# Minibinder variants against spore coat protein E

Target, spore coat protein E from Erysipelotrichales: MSNNIREIYTKAIVAKGKKLSKCTYTFTLTDCPNDILGCWITNHHYEAAIKNRVPKIVGTYDVHVWYSCHDEMDSVVERHQVTYIDDMQVTKKESRDFETTDQVKARCREKPKCLSASHSDYNVTIEVEKEMQIEISGETCIKVEVKNEDEVWDEFEDIEINPDFIKS

Starting design, a 72-residue minibinder: GKEVLEKLKYKDPESAERLYQSIKAIFESLEEAKKQGVSIPYNLEKKKKYFSRFESKESAELAMKYVKEIIQ

The predicted pose of the binder on its target:
């Protein structure tokens, strides 16, 4: 019974990684801002893929820029869509090439957030921070040891020790 | 949201068209962000300057209160 090794084929996580990113974007506004009153991000959508053996996350989100203009007489909220492609570094659980049947999943750990916004002429420059996670699952072979109940039972019988020794 | 917008339009009619459309767009955008659980940095000093352009102090305070409630 000491050679009870079984091989099982299962779908398991074969690689994973996460990335905290800071990106800078510049947009041309419709009007010349006097001041940036706020910046926030909505509608974050993303998908994971493997292209040319590189795990990637592709996503979009909407940047809302609230600014004053026309000598502080008006304010506007202007919406600009960002599209991004992030290359993801992963730690492989085993030495294995990615296969076309592998499944890739993305998760947002920290939503995209506008950290700062500044302006010059008609341009606004924002800094966005987000954290994304990627997991890759695929077919793999795992070796497990199978133990018989009788063999385990025999070991417990040897453990039953003289009570007088313990009291000493 | 719509109740505050209507109150602003009624209370400040001489400023109404320009300010109403501006405030409506801001409120709609802020409410969208709130529904999605998005954190919105609040800078009260810059917003006070902008809202002081309402014809009445009461209208300015109402608009600022609503923005604060949406953000918090």
């Amino acid at each position: 019974m000491s050679n009870n090794i079984r091989e099982i084929y299962t779908k398991a996580i074969v690689a994973k990684g996460k990335k905290l990113s800071k990106c800078t974007y510049t947009f041309t506004l419709t009007d010349c801002p006097n001041d940036i009153l706020g910046c926030w991000i909505t509608n974050h959508h993303y998908e994971a893929a493997i292209k040319n053996r590189v795990p990637k996350i592709v996503g979009t989100y909407d940047v809302h820029v609230w600014y004053s203009c026309h000598d502080e007489m008006d304010s506007v909220v202007e919406r600009h869509q960002v599209t991004y492609i992030d290359d993801m570094q992963v730690t492989k659980k085993e030495s294995r090439d990615f296969e076309t049947t592998d499944q890739v999943k993305a998760r947002c750990r920290e939503k995209p957030k506008c950290l700062s916004a500044s302006h010059s002429d008609y341009n606004v420059t924002i800094e966005v921070e987000k954290e994304m996670q990627i997991e890759i699952s695929g077919e793999t072979c795992i070796k497990v040891e199978v133990k018989n109940e009788d063999e385990v039972w025999d070991e417990f019988e040897d453990i039953e020790i003289n009570p007088d020794f313990i009291k000493s | 949201g719509k109740e505050v917008l209507e109150k602003l339009k009624y209370k400040d009619p001489e400023s109404a068209e320009r300010l109403y459309q501006s405030i409506k767009a801001i409120f709609e955008s802020l409410e969208e962000a709130k529904k999605q659980g998005v954190s919105i940095p609040y800078n009260l000093e810059k917003k006070k300057k902008y809202f002081s352009r309402f014809e009445s102090k009461e209208s300015a305070e109402l608009a600022m209160k609503y923005v604060k409630e949406i953000i918090q």

The site lay mostly on the target's β-strands, around Trp40 and Trp66. Binder helix 2 ran from target Asp74 past both tryptophans to Thr42 and Asn43. The following loop touched target Trp40 and Ile41, and helix 3 covered target Leu37, Trp66 and an acidic rim of Asp35, Glu72 and Asp74.

All structures and binding outcomes here were computed, not measured. Each variant was built from and compared with the best design so far, called the reference.

## The two contact helices

Under E32P, predicted binding to the target was worse. In helix 2, Glu32 had hydrogen-bonded to target Thr42 and Asn43 and formed a salt bridge with Arg79. The variant could not be placed reliably, perhaps because proline, lacking a backbone NH, disturbed the helix.

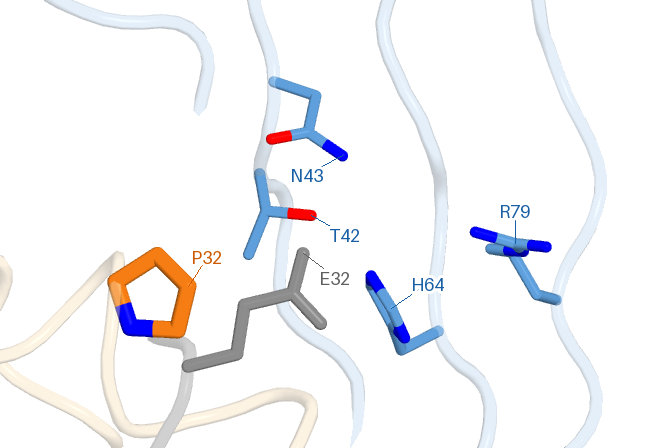
E32P, with the old side chain in gray, the new one in orange, and target Thr42, Asn43 and Arg79 in blue. Here and below, any dashes link polar atoms that lie close in one sampled model; the description keeps to bonds found in a majority of the models.

With Y50T in helix 3, modelled binding improved. Tyr50 had lain against target Leu37, Asp74 and Ser75, hydrogen-bonding to the last; the smaller threonine touched Trp66 and Ser75. Binder Ile26 and Ser29 gained packing along target Ser75 to Val77, suggesting that helix 2 had room to settle differently. This variant became the reference.

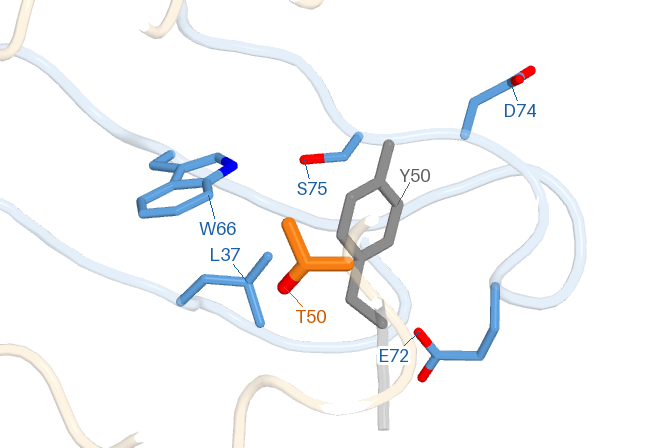
Y50T beside target Leu37, Trp66, Asp74 and Ser75.

I26S, Y42I and S52R were evaluated together, and the prediction was strongly unfavorable. No dependable complex emerged. Binder Ile26 had covered target Trp66 and Ser75 to Val77, whereas binder Tyr42 had no consistent partner and Ser52 only grazed target Glu72. Losing hydrophobic bulk at position 26 is a plausible cause, though it was not isolated.

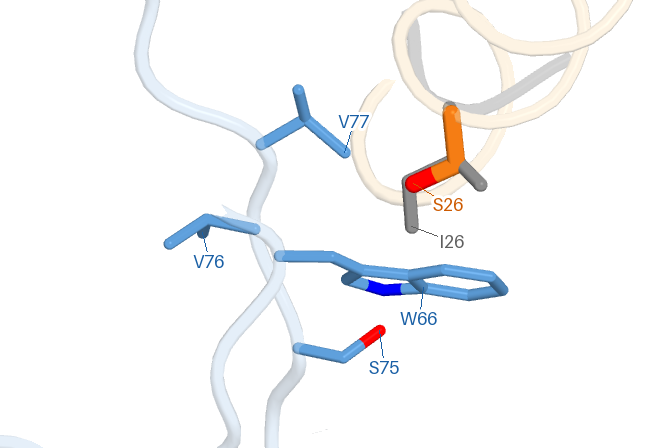
I26S beside target Trp66, Ser75, Val76 and Val77.

Under R18W, P41L and S52A, computed binding was far worse, and the binder's placement was uncertain. The swaps removed binder Arg18, which had paired with target Asp74, and a loop proline that brushed target Cys39, besides trimming the peripheral Ser52. A lost salt bridge or a floppier loop could each have contributed.

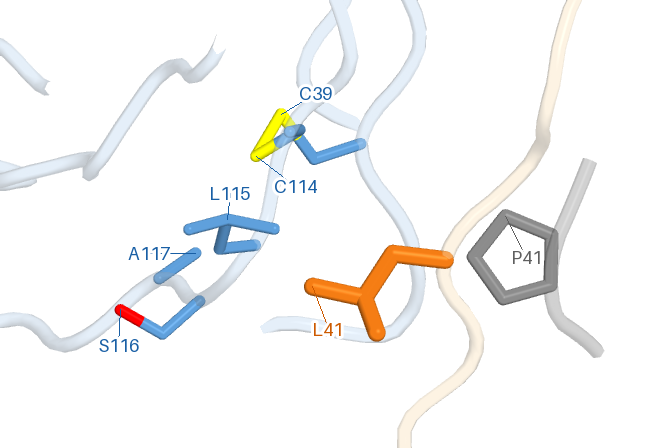
P41L near target Cys39 and Cys114.

With S29L, S56D and V67I, predicted binding worsened sharply, leaving no trustworthy pose. In helix 2, Ser29 had hydrogen-bonded to target Trp40 and His64, which a leucine side chain cannot do. Binder Ser56 had no stable contact, but Val67 in helix 4 touched target Trp66, so crowding there was also possible.

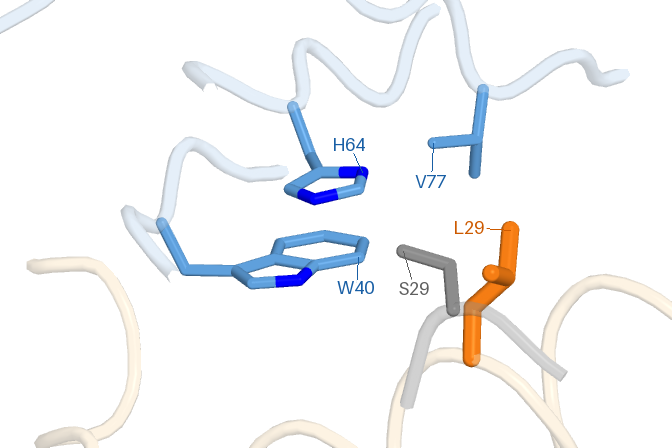
S29L beside target Trp40, His64 and Val77.

The helix 3 swaps K47F, S52Y and R53V drew a strongly unfavorable prediction. Phe47 reached target Trp66 but gave up the lysine's packing and hydrogen bond to the backbone of target Leu37. Val53 stayed on target Met73 without the arginine's salt bridge to Asp74, and binder Tyr52 found no lasting partner. Helix 2 also lost some packing, so the new aromatic contact apparently did not cover the losses.

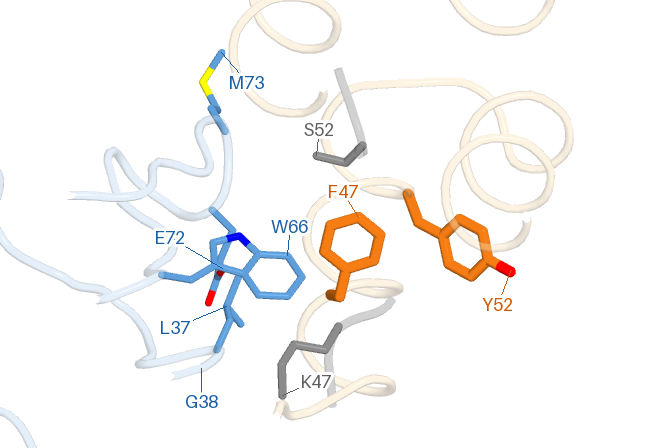
K47F and S52Y with target Leu37, Trp66, Glu72 and Met73.

Under A33L alone, expected binding was far worse. Ala33 in helix 2 had rested against target Trp40. The variant gave no reliable structure to inspect, but the likely reading is that a space suited to a methyl group could not hold leucine.

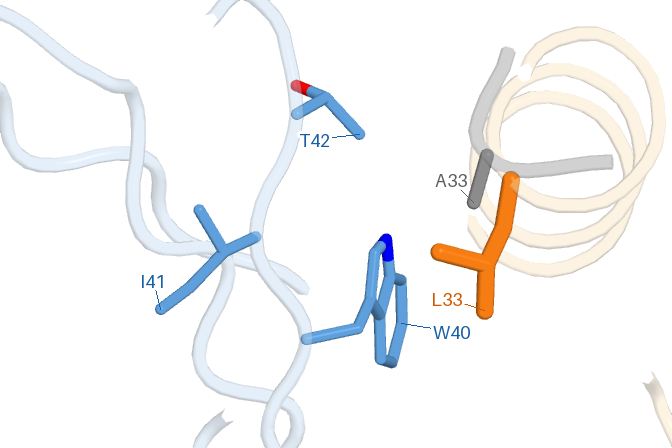
A33L beside target Trp40, Ile41 and Thr42.

## The connecting loop and its flanks

With L19H, V38F and Y42V, modelled binding improved greatly. Binder Val38 had touched only target Ile41, while the larger Phe38 also reached Thr42, His44 and Lys111. Binder Val42 settled against target Gly38, Trp40 and Trp66, where tyrosine had made no steady contact. In helix 2, His19 hydrogen-bonded to target Asp74, which leucine had only skimmed.

Binder Pro41 also gained a backbone hydrogen bond with target Cys39, although binder Glu32 and Gln36 lost bonds to target Thr42 and Lys111, respectively. The loop seemed to fit the strand more closely, but no single swap could be credited. All three were carried forward.

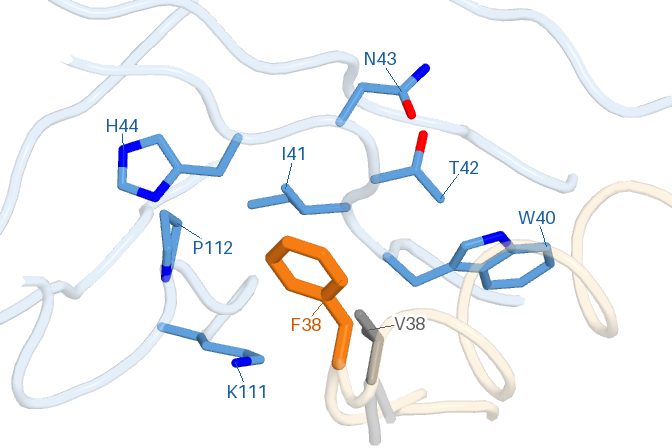
V38F among target Ile41, Thr42, His44 and Lys111.

H19N, F38M and S52D were assessed together, and the computed call was unfavorable. Binder Asn19 lost the bond to target Asp74. Binder Met38 kept target Ile41 and Lys111 and added Pro112, but left Thr42 and His44, perhaps because a flexible chain covers this patch less well than a ring. Binder Asp52 had no regular partner.

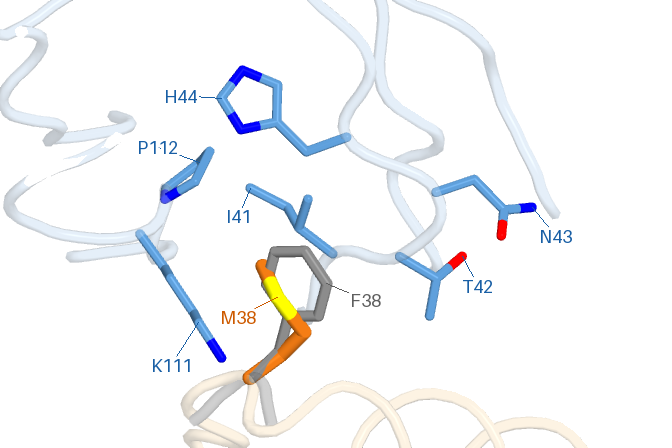
F38M among target Ile41, His44, Lys111 and Pro112.

Under the reversion T50Y, predicted binding was worse. Tyrosine kept target Leu37 and traded Trp66 for Ser75, without hydrogen-bonding to it. Binder Pro41 lost its backbone bond to target Cys39, and binder Ile26 left target Val76, suggesting that the ring shifted the binder in this setting. The reference kept Thr50.

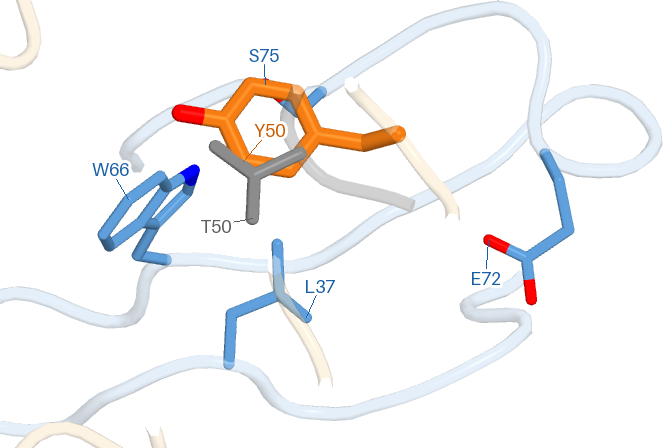
T50Y beside target Leu37, Trp66 and Ser75.

## The helix faces across the strands

With E32Q, modelled binding held about level. Glutamine preserved the packing on target Thr42 and the hydrogen bond to Asn43. The salt bridge to target Arg79 disappeared, so that charge pair appeared dispensable. The reference was unchanged.

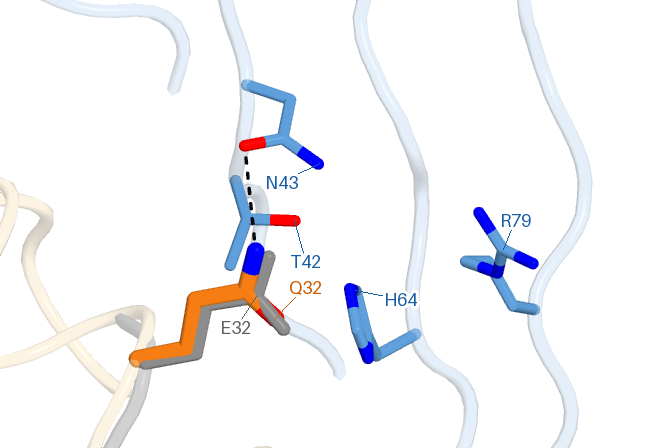
E32Q near target Thr42, Asn43 and Arg79.

For S29V, Q36L and R53M, the prediction was strongly unfavorable, with no credible docking arrangement. Nonpolar side chains could not reproduce the hydrogen bonds from binder Ser29 to target Trp40 and His64, or from binder Gln36 to target Asn43. Binder Arg53 had only brushed target Met73 and Asp74, making the helix 2 swaps the likelier causes.

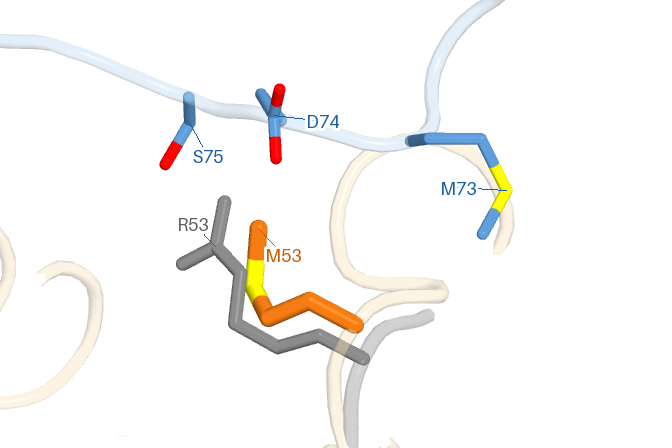
R53M near target Met73, Asp74 and Ser75.

Under I26L, K47A and T50Y, computed binding was better. Binder Leu26 kept target Trp66 and Val77 and exchanged Val76 for Trp40. Binder Ala47 met target Trp66, replacing a lysine that by then had no steady contact. Binder Tyr50 packed against target Leu37, Asp74 and Ser75, and hydrogen-bonded to both the backbone and side chain of Ser75. Since T50Y alone had fared worse, one or both companion swaps probably helped accommodate the ring. This variant became the reference.

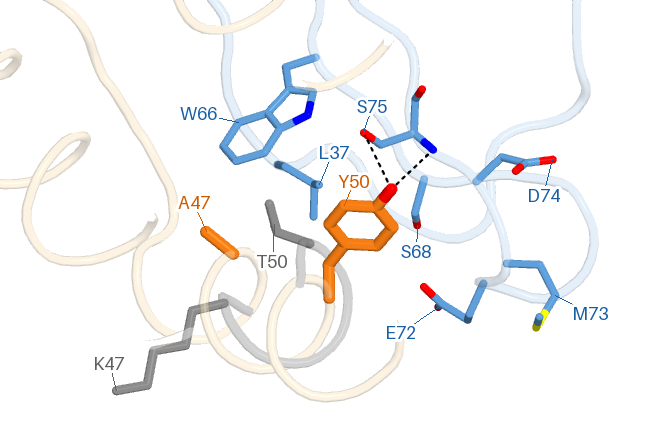
T50Y and K47A with target Leu37, Trp66, Asp74 and Ser75.

With L26F, Q36K and R53N, predicted binding fell steeply. Binder Phe26 kept the leucine's partners, but binder Ser29 lost its hydrogen bonds and Leu30 came away from target Trp40, as if the ring had propped up the helix. Binder Lys36 lost the glutamine's hold on target Thr42 and Asn43, another possible cause. At binder position 53, packing on target Glu72 gave way to a hydrogen bond to its backbone.

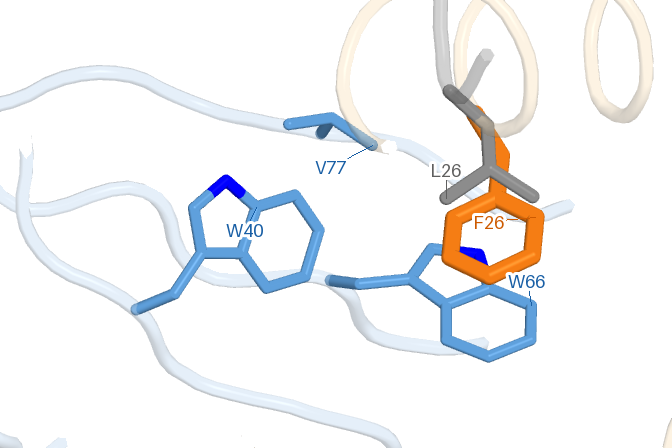
L26F against target Trp40, Trp66 and Val77.

S29N was evaluated alone, and the prediction was neutral. Asparagine kept the hydrogen bonds to target Trp40 and His64 and added packing on both and on Val77. Binder Glu32 lost its contacts, possibly offsetting that gain. The reference retained serine.

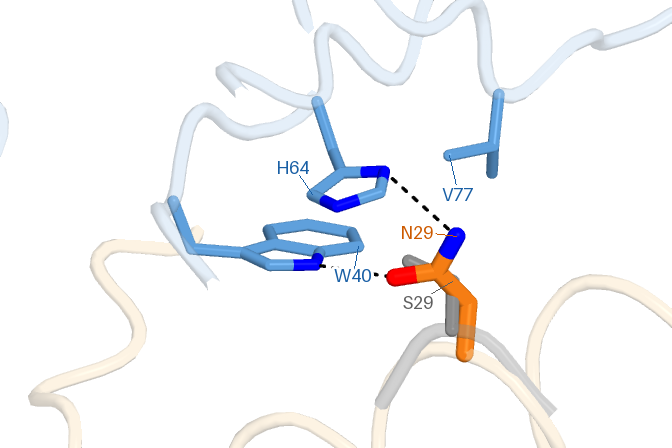
S29N beside target Trp40, His64 and Val77.

Under E32F, expected binding was essentially unaffected. The ring lay against target Thr42 and Asn43, giving up the hydrogen bond to Asn43 and the salt bridge to Arg79. This tolerance suggests that proline's earlier cost came from the backbone. The swap was not kept.

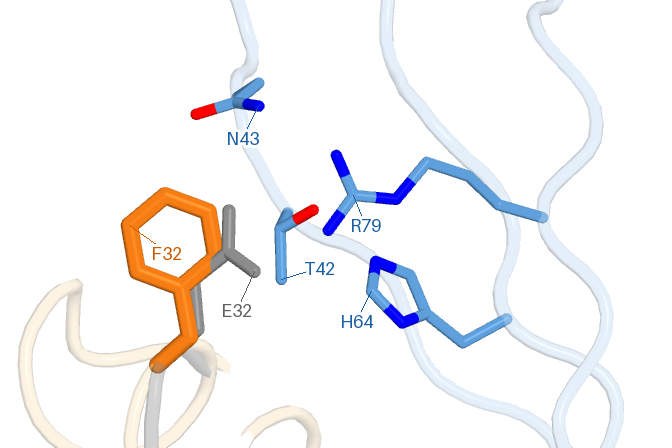
E32F near target Thr42, Asn43 and Arg79.

With L30Y, Y50D and F54L, modelled binding worsened greatly. Binder Asp50 lost the tyrosine's bonds to target Ser75 and, despite bonding to Ser68, put a negative charge near target Asp35 and Glu72. Binder Tyr30 scarcely met target Trp40, and binder Leu54 retained little of the phenylalanine's packing on target Glu72 and Met73. Repulsion and looser packing may both have mattered.

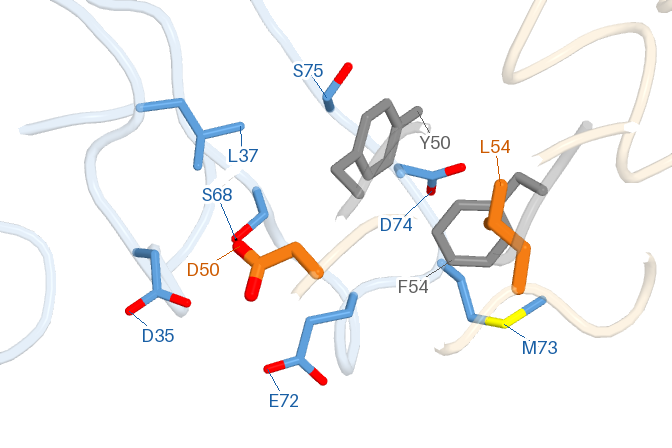
Y50D and F54L with target Asp35, Ser68, Glu72, Met73 and Ser75.

## The whole interface

The best design was the I26L, K47A and T50Y variant, predicted to bind far better than the start. Its net changes were L19H, I26L, V38F, Y42V and K47A, with position 50 back at tyrosine.

Final sequence: GKEVLEKLKYKDPESAERHYQSIKALFESLEEAKKQGFSIPVNLEKAKKYFSRFESKESAELAMKYVKEIIQ

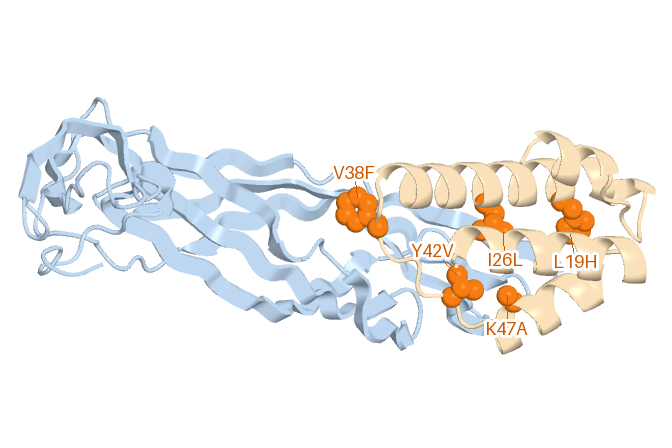
The final complex, with the target in pale blue, the binder in pale orange and side chains that differ from the start as orange spheres.

The predictions favor close hydrophobic cover over target Trp40 and Trp66, supplied by binder Leu26, Leu30, Ile40, Val42 and Phe51, with small alanines at 33 and 47. In the loop, they favor an aromatic at 38 and backbone hydrogen bonds from binder Pro41 and Asn43 to target Cys39 and Leu37. Many of these preferences rest on grouped swaps or contacts alone.

Around that core, the models favor serine or asparagine at binder position 29, glutamine at 36 for target Asn43, and arginine at 18 for target Asp74. Position 50 depends on its neighbors: threonine was preferred alongside binder Ile26 and Lys47, while tyrosine served well alongside Leu26 and Ala47. Position 32 accepts glutamate, glutamine or phenylalanine. The predictions argue against proline at 32 and bulk at 33 and, less directly, against serine or phenylalanine at 26, nonpolar side chains at 29, and a negative charge at 50 facing the target's acidic rim.